# Contacts between a four-stranded minibinder and a NADH pyrophosphatase

The target was NADH pyrophosphatase from Bacteroidota; the sequence used may be one domain of the full protein. Enzymes of this family cleave the pyrophosphate bond of NADH.

Target sequence: MKKTYQGKEQVMDFFSKFSFCPSCGSADFEINNEKSKRCKACGFVYYLNASAAVAAFILNEKKELLVCRRKKDPAKGTLDLPGGFVDNYETAEEALKREIMEELQLEVENPTYLFSLPNEYEYSNLLIPTLDLFFLCQIKKDLIPIPSDDVEDCFYVPLEKIQLELFGLKSVKKAVEIFLREQIGKKCQNI

The binder was a 63-residue minibinder. Starting sequence: GRYVLSIETLKAKDKNGNDITIYLFLRKDKSDNPNEEIFTLIIYIKYADGSIESQKIKIRVPK

Predicted starting complex, target first:
């Protein structure tokens, strides 16, 4: 059985809400392939693309990870990384800097891309595919994060004390797991 | 600021005898009063079904 069969069902379900061509209003707006619909009347084609999101790993001088406490549902009160969706016409790095300023009142420097993970986000009875991009970020020495916007609180945790089970979002939990594994590998190499 | 002084894990039972895990994060906060220290205790409770609840308690300690 193909691993992508679940994704096919999701795409088919997503497009079930789009019965009419948004360009001309024709009912001849049909599945074109597993990723798109095409209007046979006017030729309009719409592709379902993953929405981009960013998140930051921020370490202090002691190599402790900044974690955030979620202010809102889903998973209110659980641990999270600071970040959010990429707005139209901005780079991932611009989105990261904007989100970190909004959520923590911090100016980040030298964001370094680490890895990405696919995710699914439920909104308006749709399962919206996302691509979550994870960065390592530096902040200026001695700055103190000030939680605001969607962040209720934040604090630094030593990497060896991180409890993965306290992260409420699956993509973030997986990302932290990957990040910690990379840090353990570095420690072993330096011995 | 914003670092955690202590992290503790405790085991307990719910009303039905199922295991629960309690995670405690203790953080020292800034105080405007020089005769006291302020701490925030951040509590996470993981239930047997995997659900998580959390709360925070502010603690004022006289010097």
């Amino acid at each position: 059985m193909k691993k992508t069969y679940q994704g096919k069902e999701q795409v088919m379900d997503f497009f079930s809400k789009f019965s009419f061509c948004p360009s001309c209003g024709s009912a001849d707006f049909e599945i074109n392939n597993e990723k798109s619909k095409r209007c046979k009347a006017c030729g309009f084609v719409y592709y379902l693309n993953a929405s981009a999101a960013v998140a930051a790993f921020i370490l202090n001088e002691k190599k402790e990870l900044l974690v955030c406490r979620r202010k809102k549902d889903p998973a209110k009160g659980t641990l999270d990384l600071p970040g959010g969706f990429v707005d139209n016409y901005e780079t991932a790095e611009e989105a990261l800097k904007r989100e970190i300023m909004e959520e923590l009142q911090l100016e980040v420097e030298n964001p370094t891309y680490l890895f990405s993970l696919p995710n699914e986000y439920e909104y308006s009875n749709l399962l919206i595919p996302t691509l979550d991009l994870f960065f390592l970020c530096q902040i200026k020495k001695d700055l103190i994060p000030i939680p605001s916007d969607d962040v209720e609180d934040c604090f630094y945790v030593p990497l060896e004390k991180i409890q993965l089970e306290l992260f409420g979002l699956k993509s973030v939990k997986k990302a932290v797991e990957i990040f910690l594994r990379e840090q353990i590998g570095k420690k072993c190499q330096n011995i | 600021g914003r670092y955690v002084l202590s992290i503790e894990t405790l085991k307990a039972k719910d009303k039905n005898g199922n295991d629960i895990t309690i995670y405690l994060f203790l953080r020292k906060d800034k105080s405007d009063n020089p005769n006291e220290e302020i701490f925030t205790l951040i509590i996470y409770i993981k239930y047997a079904d995997g659900s998580i609840e959390s709360q925070k308690i502010k603690i004022r300690v006289p010097k």

## The site and the starting interface

The site combined several surfaces of the target. One strand, Asp153 to Val157, offered an acidic residue at one end and the aromatic rings of Phe155 and Tyr156 further along. Beside it lay a segment from Lys161 to Leu166, which carried a positive charge, a negative charge (Glu165) and a greasy leucine. Arg69, Gly77, Thr78 and Leu79 formed another face, and a loop with Pro145 and Pro147 lay near the binder's first residues.

The starting binder met this site with its N-terminal loop and all four strands. In the loop, Arg2 formed a salt bridge with the target's Asp153, and Val4 lay against Phe155. On strand 2, Tyr23 hydrogen-bonded to Glu165, Phe25 contacted Phe155 and Leu166, and Arg27 paired with Asp153. Strand 3 placed Ile42 on Phe155 and Tyr44 near Leu79 and Leu166. Strand 4 contributed Ile52 against Leu166, Ser54 beside Arg69, and Lys56 near Glu152 and Asp153.

Both the structures and the outcomes reported here were computed, not measured; they are plausible predictions that no experiment has confirmed. In each trial, changes were made to the best design so far, called the current lead.

## The N-terminal loop and Arg27

Trial 1 made the change Tyr3 to Trp. Tyr3 sat in the loop and made only slight contact with the target's Glu64 and Tyr156. Predicted binding was essentially unchanged, and the current lead was kept. Trp3 touched the same two residues just as lightly. The larger aromatic ring probably added little because it found no new surface to cover.

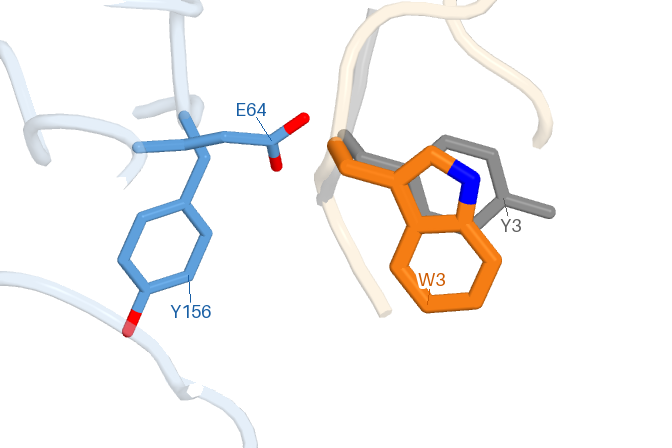
Close-up of Tyr3 to Trp, with the old side chain in gray, the new one in orange and the target's Glu64 and Tyr156 in blue. Throughout, dashed lines are the polar contacts of just the one model drawn; only those that persist from model to model count as bonds in the text.

Trial 2 made the change Val4 to Phe, one position along the loop. Val4 rested against the target's Phe155. The variant was much less likely to bind, by the model, and the lead stayed as it was. No reliable placement was obtained for it, so its contacts could not be read. A plausible reason is size: a phenyl ring needs more room than valine's compact side chain.

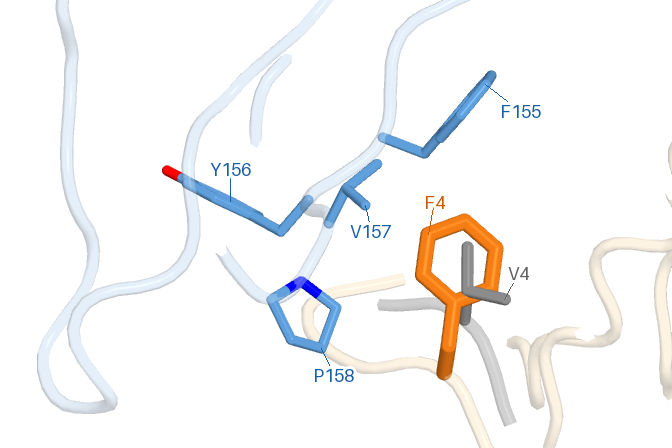
Close-up of Val4 to Phe, with the target's Phe155, Tyr156, Val157 and Pro158.

Trial 3 turned to strand 2 with Arg27 to Asn. Arg27 formed a salt bridge with the target's Asp153. The change was expected to reduce affinity, and it was not carried forward. The model again gave no dependable position for the new side chain. Asparagine is neutral and shorter than arginine, so the loss of a positive charge opposite Asp153 is the likely cause.

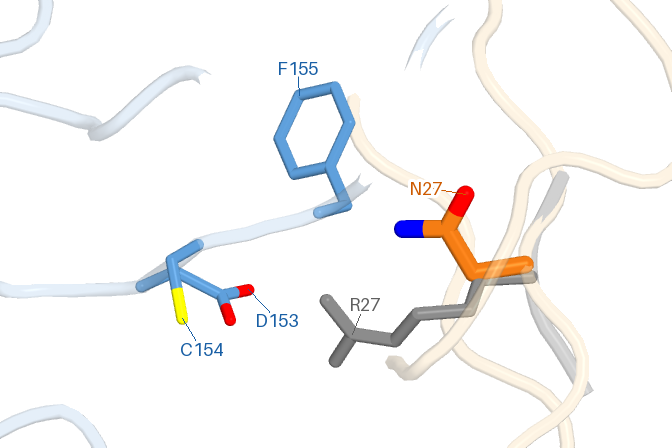
Close-up of Arg27 to Asn, with the target's Asp153, Cys154 and Phe155.

## Strands 3 and 4 against Leu79, Leu166 and Arg69

Trial 4 made the change Tyr44 to Trp on strand 3. Tyr44's side chain hydrogen-bonded to the backbone of the target's Gly77, while its ring lay against Leu79 and Leu166. Predicted binding was greatly reduced, and the lead was retained. The variant's pose was too uncertain to show what Trp44 touched. Tryptophan's greater bulk may have been hard to accommodate here.

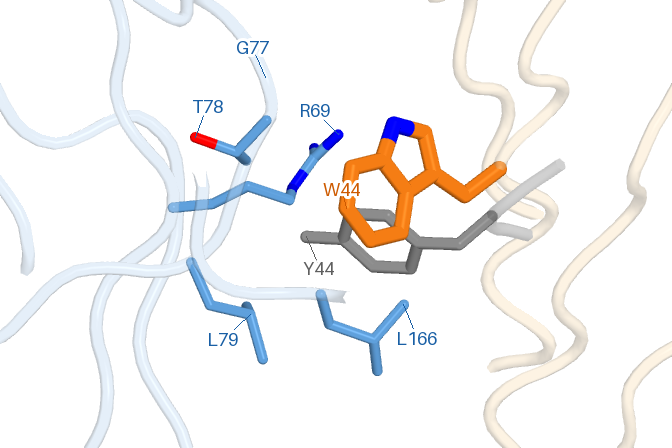
Close-up of Tyr44 to Trp, with the target's Arg69, Gly77, Thr78, Leu79 and Leu166.

Trial 5 placed a tryptophan on strand 4 instead, with Ile52 to Trp. Ile52 made a hydrophobic contact with the target's Leu166. By the model, this variant too was far less likely to bind than the lead, which remained in place. No trustworthy contacts were available for Trp52. Size is again the simplest explanation, since tryptophan is hydrophobic like isoleucine but much larger.

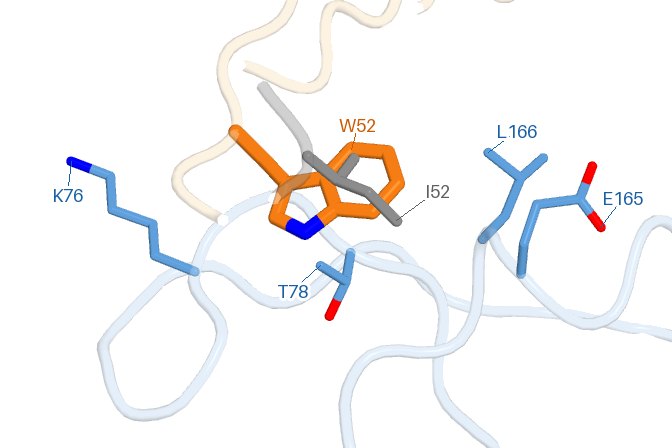
Close-up of Ile52 to Trp, with the target's Lys76, Thr78, Glu165 and Leu166.

Trial 6 returned to position 44 with Tyr44 to Phe, which removes only the hydroxyl group. In the lead, that tyrosine still had its hydrogen bond to the backbone of Gly77 and its contacts with Leu79 and Leu166. The change was predicted to improve binding, and Phe44 became part of the current lead. The new ring touched the target's Arg69, Leu79, Phe155 and Leu166, although the hydrogen bond was gone and Lys56 lost its salt bridge with Glu152. Wider hydrophobic contact probably outweighed the lost polar ones.

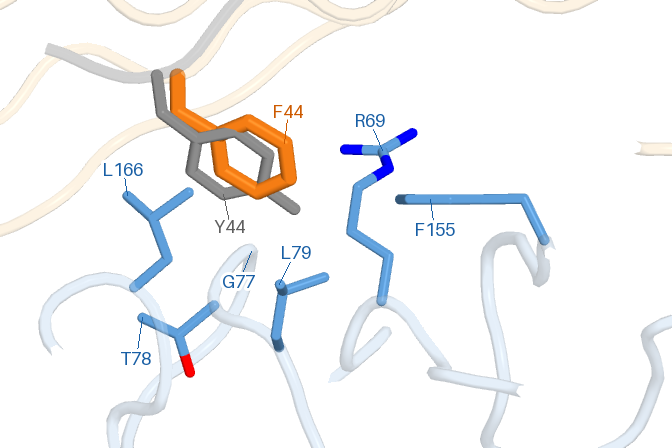
Close-up of Tyr44 to Phe, with the target's Arg69, Gly77, Thr78, Leu79, Phe155 and Leu166.

Trial 7 combined Ile42 to Lys on strand 3 with Ser54 to Tyr on strand 4. Ile42 lay against the target's Phe155. Ser54 hydrogen-bonded to Arg69 and, through its side chain, to the backbone of Gly77, which it also touched. Together the changes were predicted to impair binding severely, and neither was kept. Neither new side chain could be placed with confidence. A charge beside Phe155 and added bulk beside Gly77 are both plausible causes, but the trial cannot separate them.

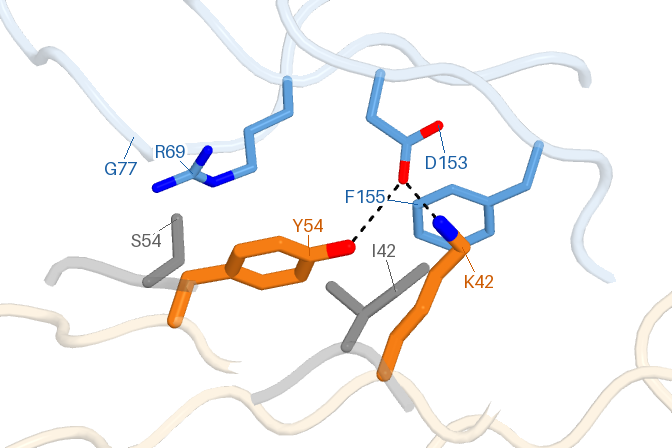
Close-up of Ser54 to Tyr and Ile42 to Lys, with the target's Arg69, Gly77, Asp153 and Phe155.

## Strands 1 and 2 along Phe155 and Lys161

Trial 8 joined Ile7 to Phe on strand 1 with Phe25 to Tyr on strand 2. Ile7 touched the target's Lys161, and Phe25 contacted Phe155 and Leu166. The pair was expected to enhance affinity, so both changes entered the current lead. Phe7 now reached Gln163 as well as Lys161. Tyr25 lay against Phe155, Val157 and Lys161, and its side chain hydrogen-bonded to the backbone of Lys161. Elsewhere, Val4 gained contact with Val157, while Arg27 lost a hydrogen bond to the backbone of Cys154. The larger ring at 7 and the added hydroxyl at 25 may each have helped, but their shares are unknown.

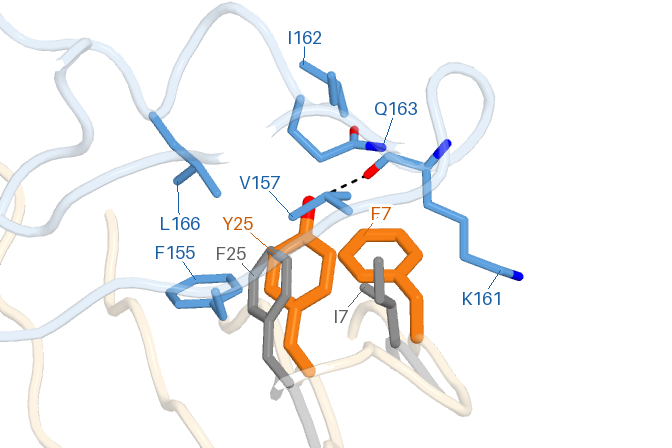
Close-up of Phe25 to Tyr and Ile7 to Phe, with the target's Phe155, Val157, Lys161, Ile162, Gln163 and Leu166.

Trial 9 made the change Arg27 to Phe, at the strand 2 position that paired with the target's Asp153. This variant was less likely to bind, by the model, and the lead kept its arginine. Phe27 did contact Phe155, but the salt bridge from position 27 was gone. Arg2 also lost its own salt bridge with Asp153, together with contacts to Pro147 and the backbone of Cys154. As with asparagine, a neutral side chain left Asp153 less well matched, and the gain in aromatic contact apparently did not compensate.

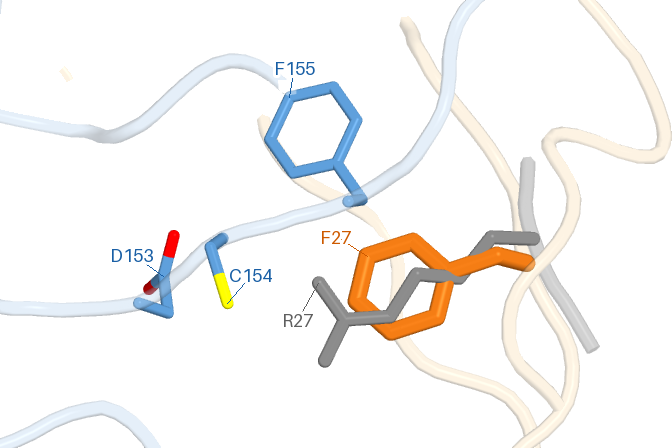
Close-up of Arg27 to Phe, with the target's Asp153, Cys154 and Phe155.

## The loop and the strands revisited

Trial 10 paired Tyr3 to Glu in the loop with Phe44 to Ile on strand 3. Tyr3 still made only light contact with the target's Glu64 and Tyr156, while Phe44 covered Arg69, Leu79, Phe155 and Leu166. Predicted binding was reduced, and both changes were dropped. Glu3 formed a hydrogen bond to Asn60 and a salt bridge with Lys62, but it also sat near the like-charged Glu64. Ile44 kept Leu79 and Leu166 but lost Arg69 and Phe155. The smaller hydrophobic contact at 44 may explain the result, though a cost from Glu3 cannot be excluded.

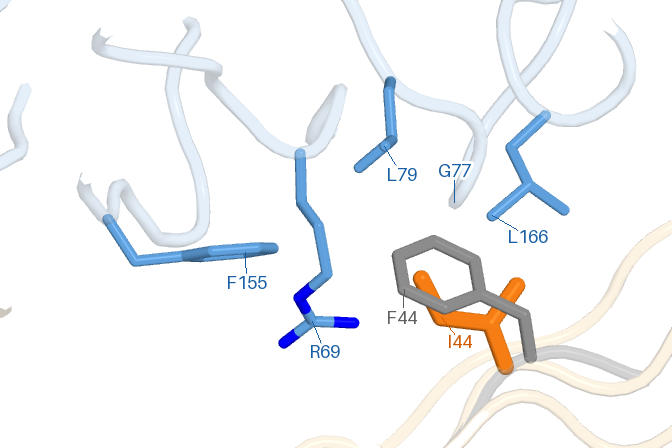
Close-up of Phe44 to Ile, with the target's Arg69, Gly77, Leu79, Phe155 and Leu166.

Trial 11 made the change Tyr25 to Asn on strand 2. Tyr25 touched the target's Phe155, Val157 and Lys161 and hydrogen-bonded to the backbone of Lys161. The model predicted a large loss of binding, and the lead was unchanged. Asn25 was left with a single hydrogen bond, to Gln163, and Arg2 also lost contacts with Pro147, Phe155 and the backbone of Cys154. A small polar side chain probably could not replace the tyrosine's broad aromatic surface.

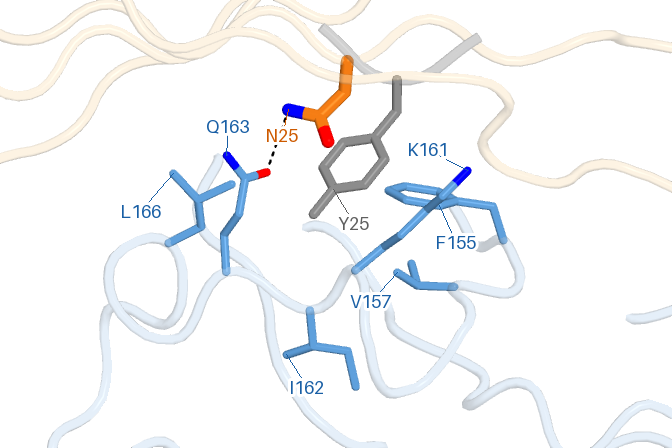
Close-up of Tyr25 to Asn, with the target's Phe155, Val157, Lys161, Ile162, Gln163 and Leu166.

Trial 12 made the change Gly1 to Asn at the very start of the loop. Gly1 only grazed the target's Tyr156. Binding was predicted to be about the same, and the glycine was retained. Asn1 settled against Ile144 instead. A polar side chain beside a hydrophobic one would be expected to contribute little.

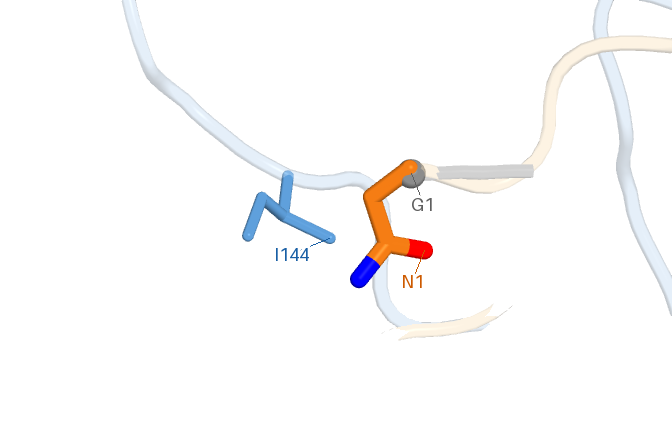
Close-up of Gly1 to Asn, with the target's Ile144.

Trial 13 combined Arg2 to Ser in the loop with Ile52 to Arg on strand 4. Arg2 paired with the target's Asp153, hydrogen-bonded through its side chain to the backbone of Pro145 and Cys154, and touched Pro147 and Phe155. Its backbone also bonded to that of Tyr156. Ile52 contacted Thr78 and Leu166. The double variant was expected to have much lower affinity, and the lead stood. Its pose was not reliable enough to give new contacts. Losing a positive charge near Asp153 and placing one beside Leu166 are both likely harms, but they were not tested apart.

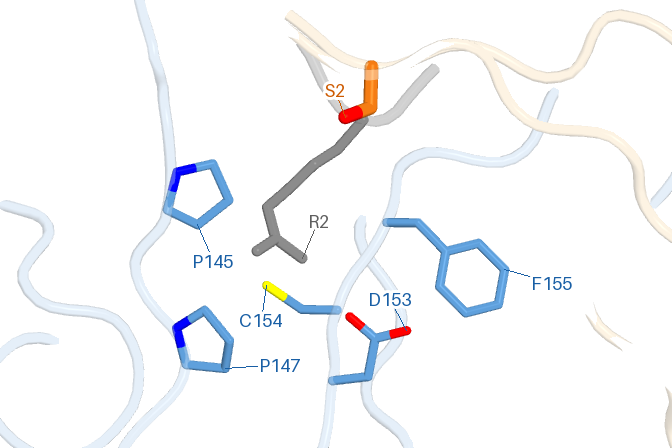
Close-up of Arg2 to Ser, laid onto the earlier design's pose, with the target's Pro145, Pro147, Asp153, Cys154 and Phe155.

## Strand 4, the loop and strand 1

Trial 14 made two changes on strand 4, Ser54 to Ala and Lys56 to Ala. Ser54 hydrogen-bonded to the target's Arg69 and to the backbone of Gly77. Lys56 formed a salt bridge with Asp153 but lay close to the like-charged Arg69. Predicted binding hardly moved, and the lead retained both original residues. Ala54 still touched Arg69 and Gly77, whereas Ala56 made only marginal contact with Arg69. Removing the lysine gave up an attraction and a repulsion together, which may be why the net effect was small.

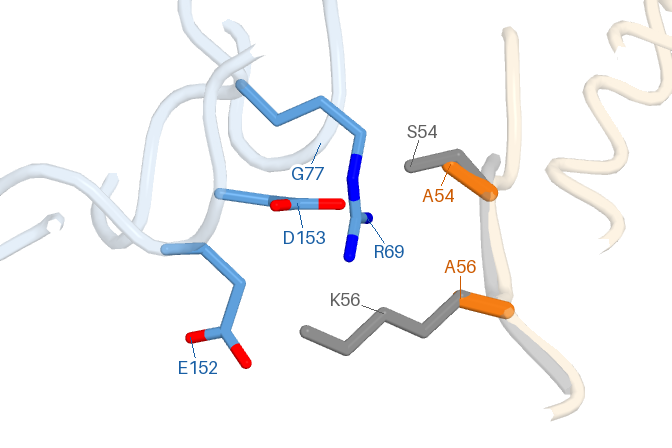
Close-up of Ser54 to Ala and Lys56 to Ala, with the target's Arg69, Gly77, Glu152 and Asp153.

Trial 15 made the change Tyr3 to Val in the loop, where the tyrosine had only brushed the target's Glu64 and Tyr156. The variant was more likely to bind, by the model, and Val3 was carried forward. It rested against Tyr156 and Pro158. Tyr25 also gained contact with Leu166 and a hydrogen bond to the backbone of Gln163, while Phe7 lost its contact with Lys161 and Phe44 its contact with Phe155. A compact hydrophobic side chain seems to suit this spot better than a large ring.

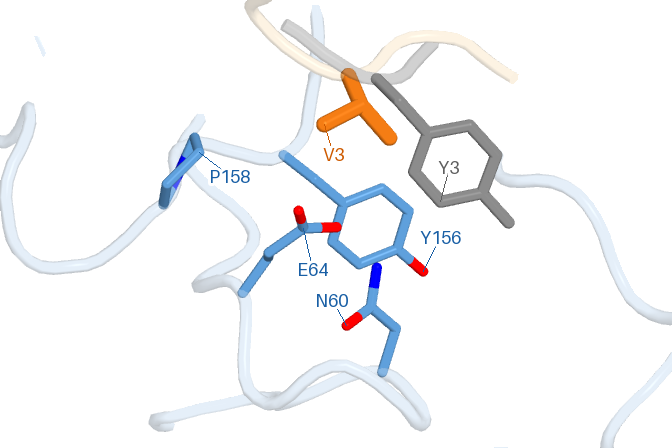
Close-up of Tyr3 to Val, with the target's Asn60, Glu64, Tyr156 and Pro158.

Trial 16 combined Thr9 to Lys with Ala12 to Gly, both on strand 1. Neither original residue had a steady contact with the target. The pair was predicted to improve binding, and both changes joined the lead. Lys9 formed a salt bridge with the target's Glu165, while Gly12 still touched nothing consistently. The opposite charges at Lys9 and Glu165 offer the likelier explanation, but a contribution from Gly12 was not ruled out.

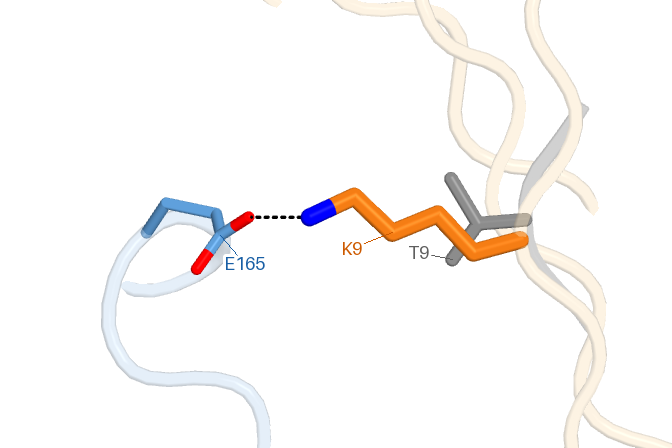
Close-up of Thr9 to Lys, with the target's Glu165.

## The final design

The design from trial 16 was the best overall, and its predicted binding was far better than that of the starting binder. It carried six changes: Tyr3 to Val, Ile7 to Phe, Thr9 to Lys, Ala12 to Gly, Phe25 to Tyr and Tyr44 to Phe.

Final sequence: GRVVLSFEKLKGKDKNGNDITIYLYLRKDKSDNPNEEIFTLIIFIKYADGSIESQKIKIRVPK

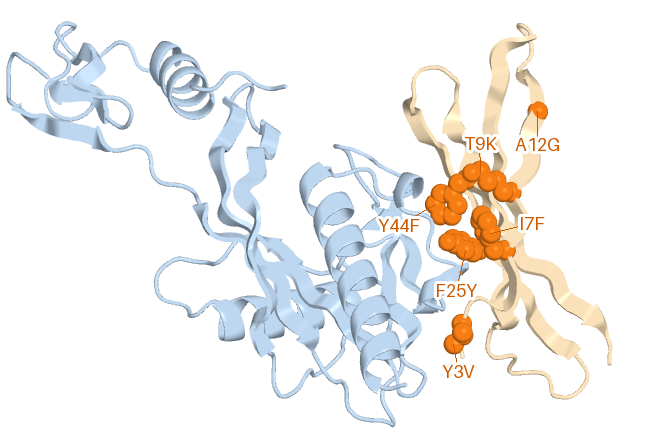
The whole final complex, with the target in pale blue, the binder in pale orange and the side chains that differ from the start as orange spheres.

## What this target wants from a binder

The predictions favor positive charge opposite the target's Asp153. Arg27 supplied it, and both neutral replacements, Asn and Phe, were predicted to be worse. Arg2 made a similar pairing, but its importance is less certain because it was replaced only alongside Ile52. Lysine at position 9 is a promising partner for Glu165, with the caveat that it arrived together with Gly12.

Around Phe155, Lys161 and Leu166, the predictions favor hydrophobic and aromatic side chains of the right size. Tyrosine at 25 combined a ring with hydrogen bonding, and asparagine there was a poor substitute. Phenylalanine at 44 was preferred to tyrosine and strongly preferred to tryptophan; isoleucine also looked weaker, though it was tested together with Glu3. Phenylalanine at 7 is favored only as part of a pair with Tyr25.

Compact hydrophobic residues suit positions 3, 4 and 52. Valine did better than tyrosine at 3, while phenylalanine at 4 and tryptophan at 52 were predicted to be very costly. Keeping isoleucine at 42 and 52 is prudent, since the charged replacements appeared only in poor double variants. Position 1 seems tolerant, and Ser54 and Lys56 could be trimmed to alanine together with little predicted effect, although tyrosine at 54 remains suspect.

In short, the model favors matching the target's acidic residues with positive charge, covering its hydrophobic patch with well-sized side chains, and avoiding both oversized rings in tight places and small polar residues where broad contact is needed.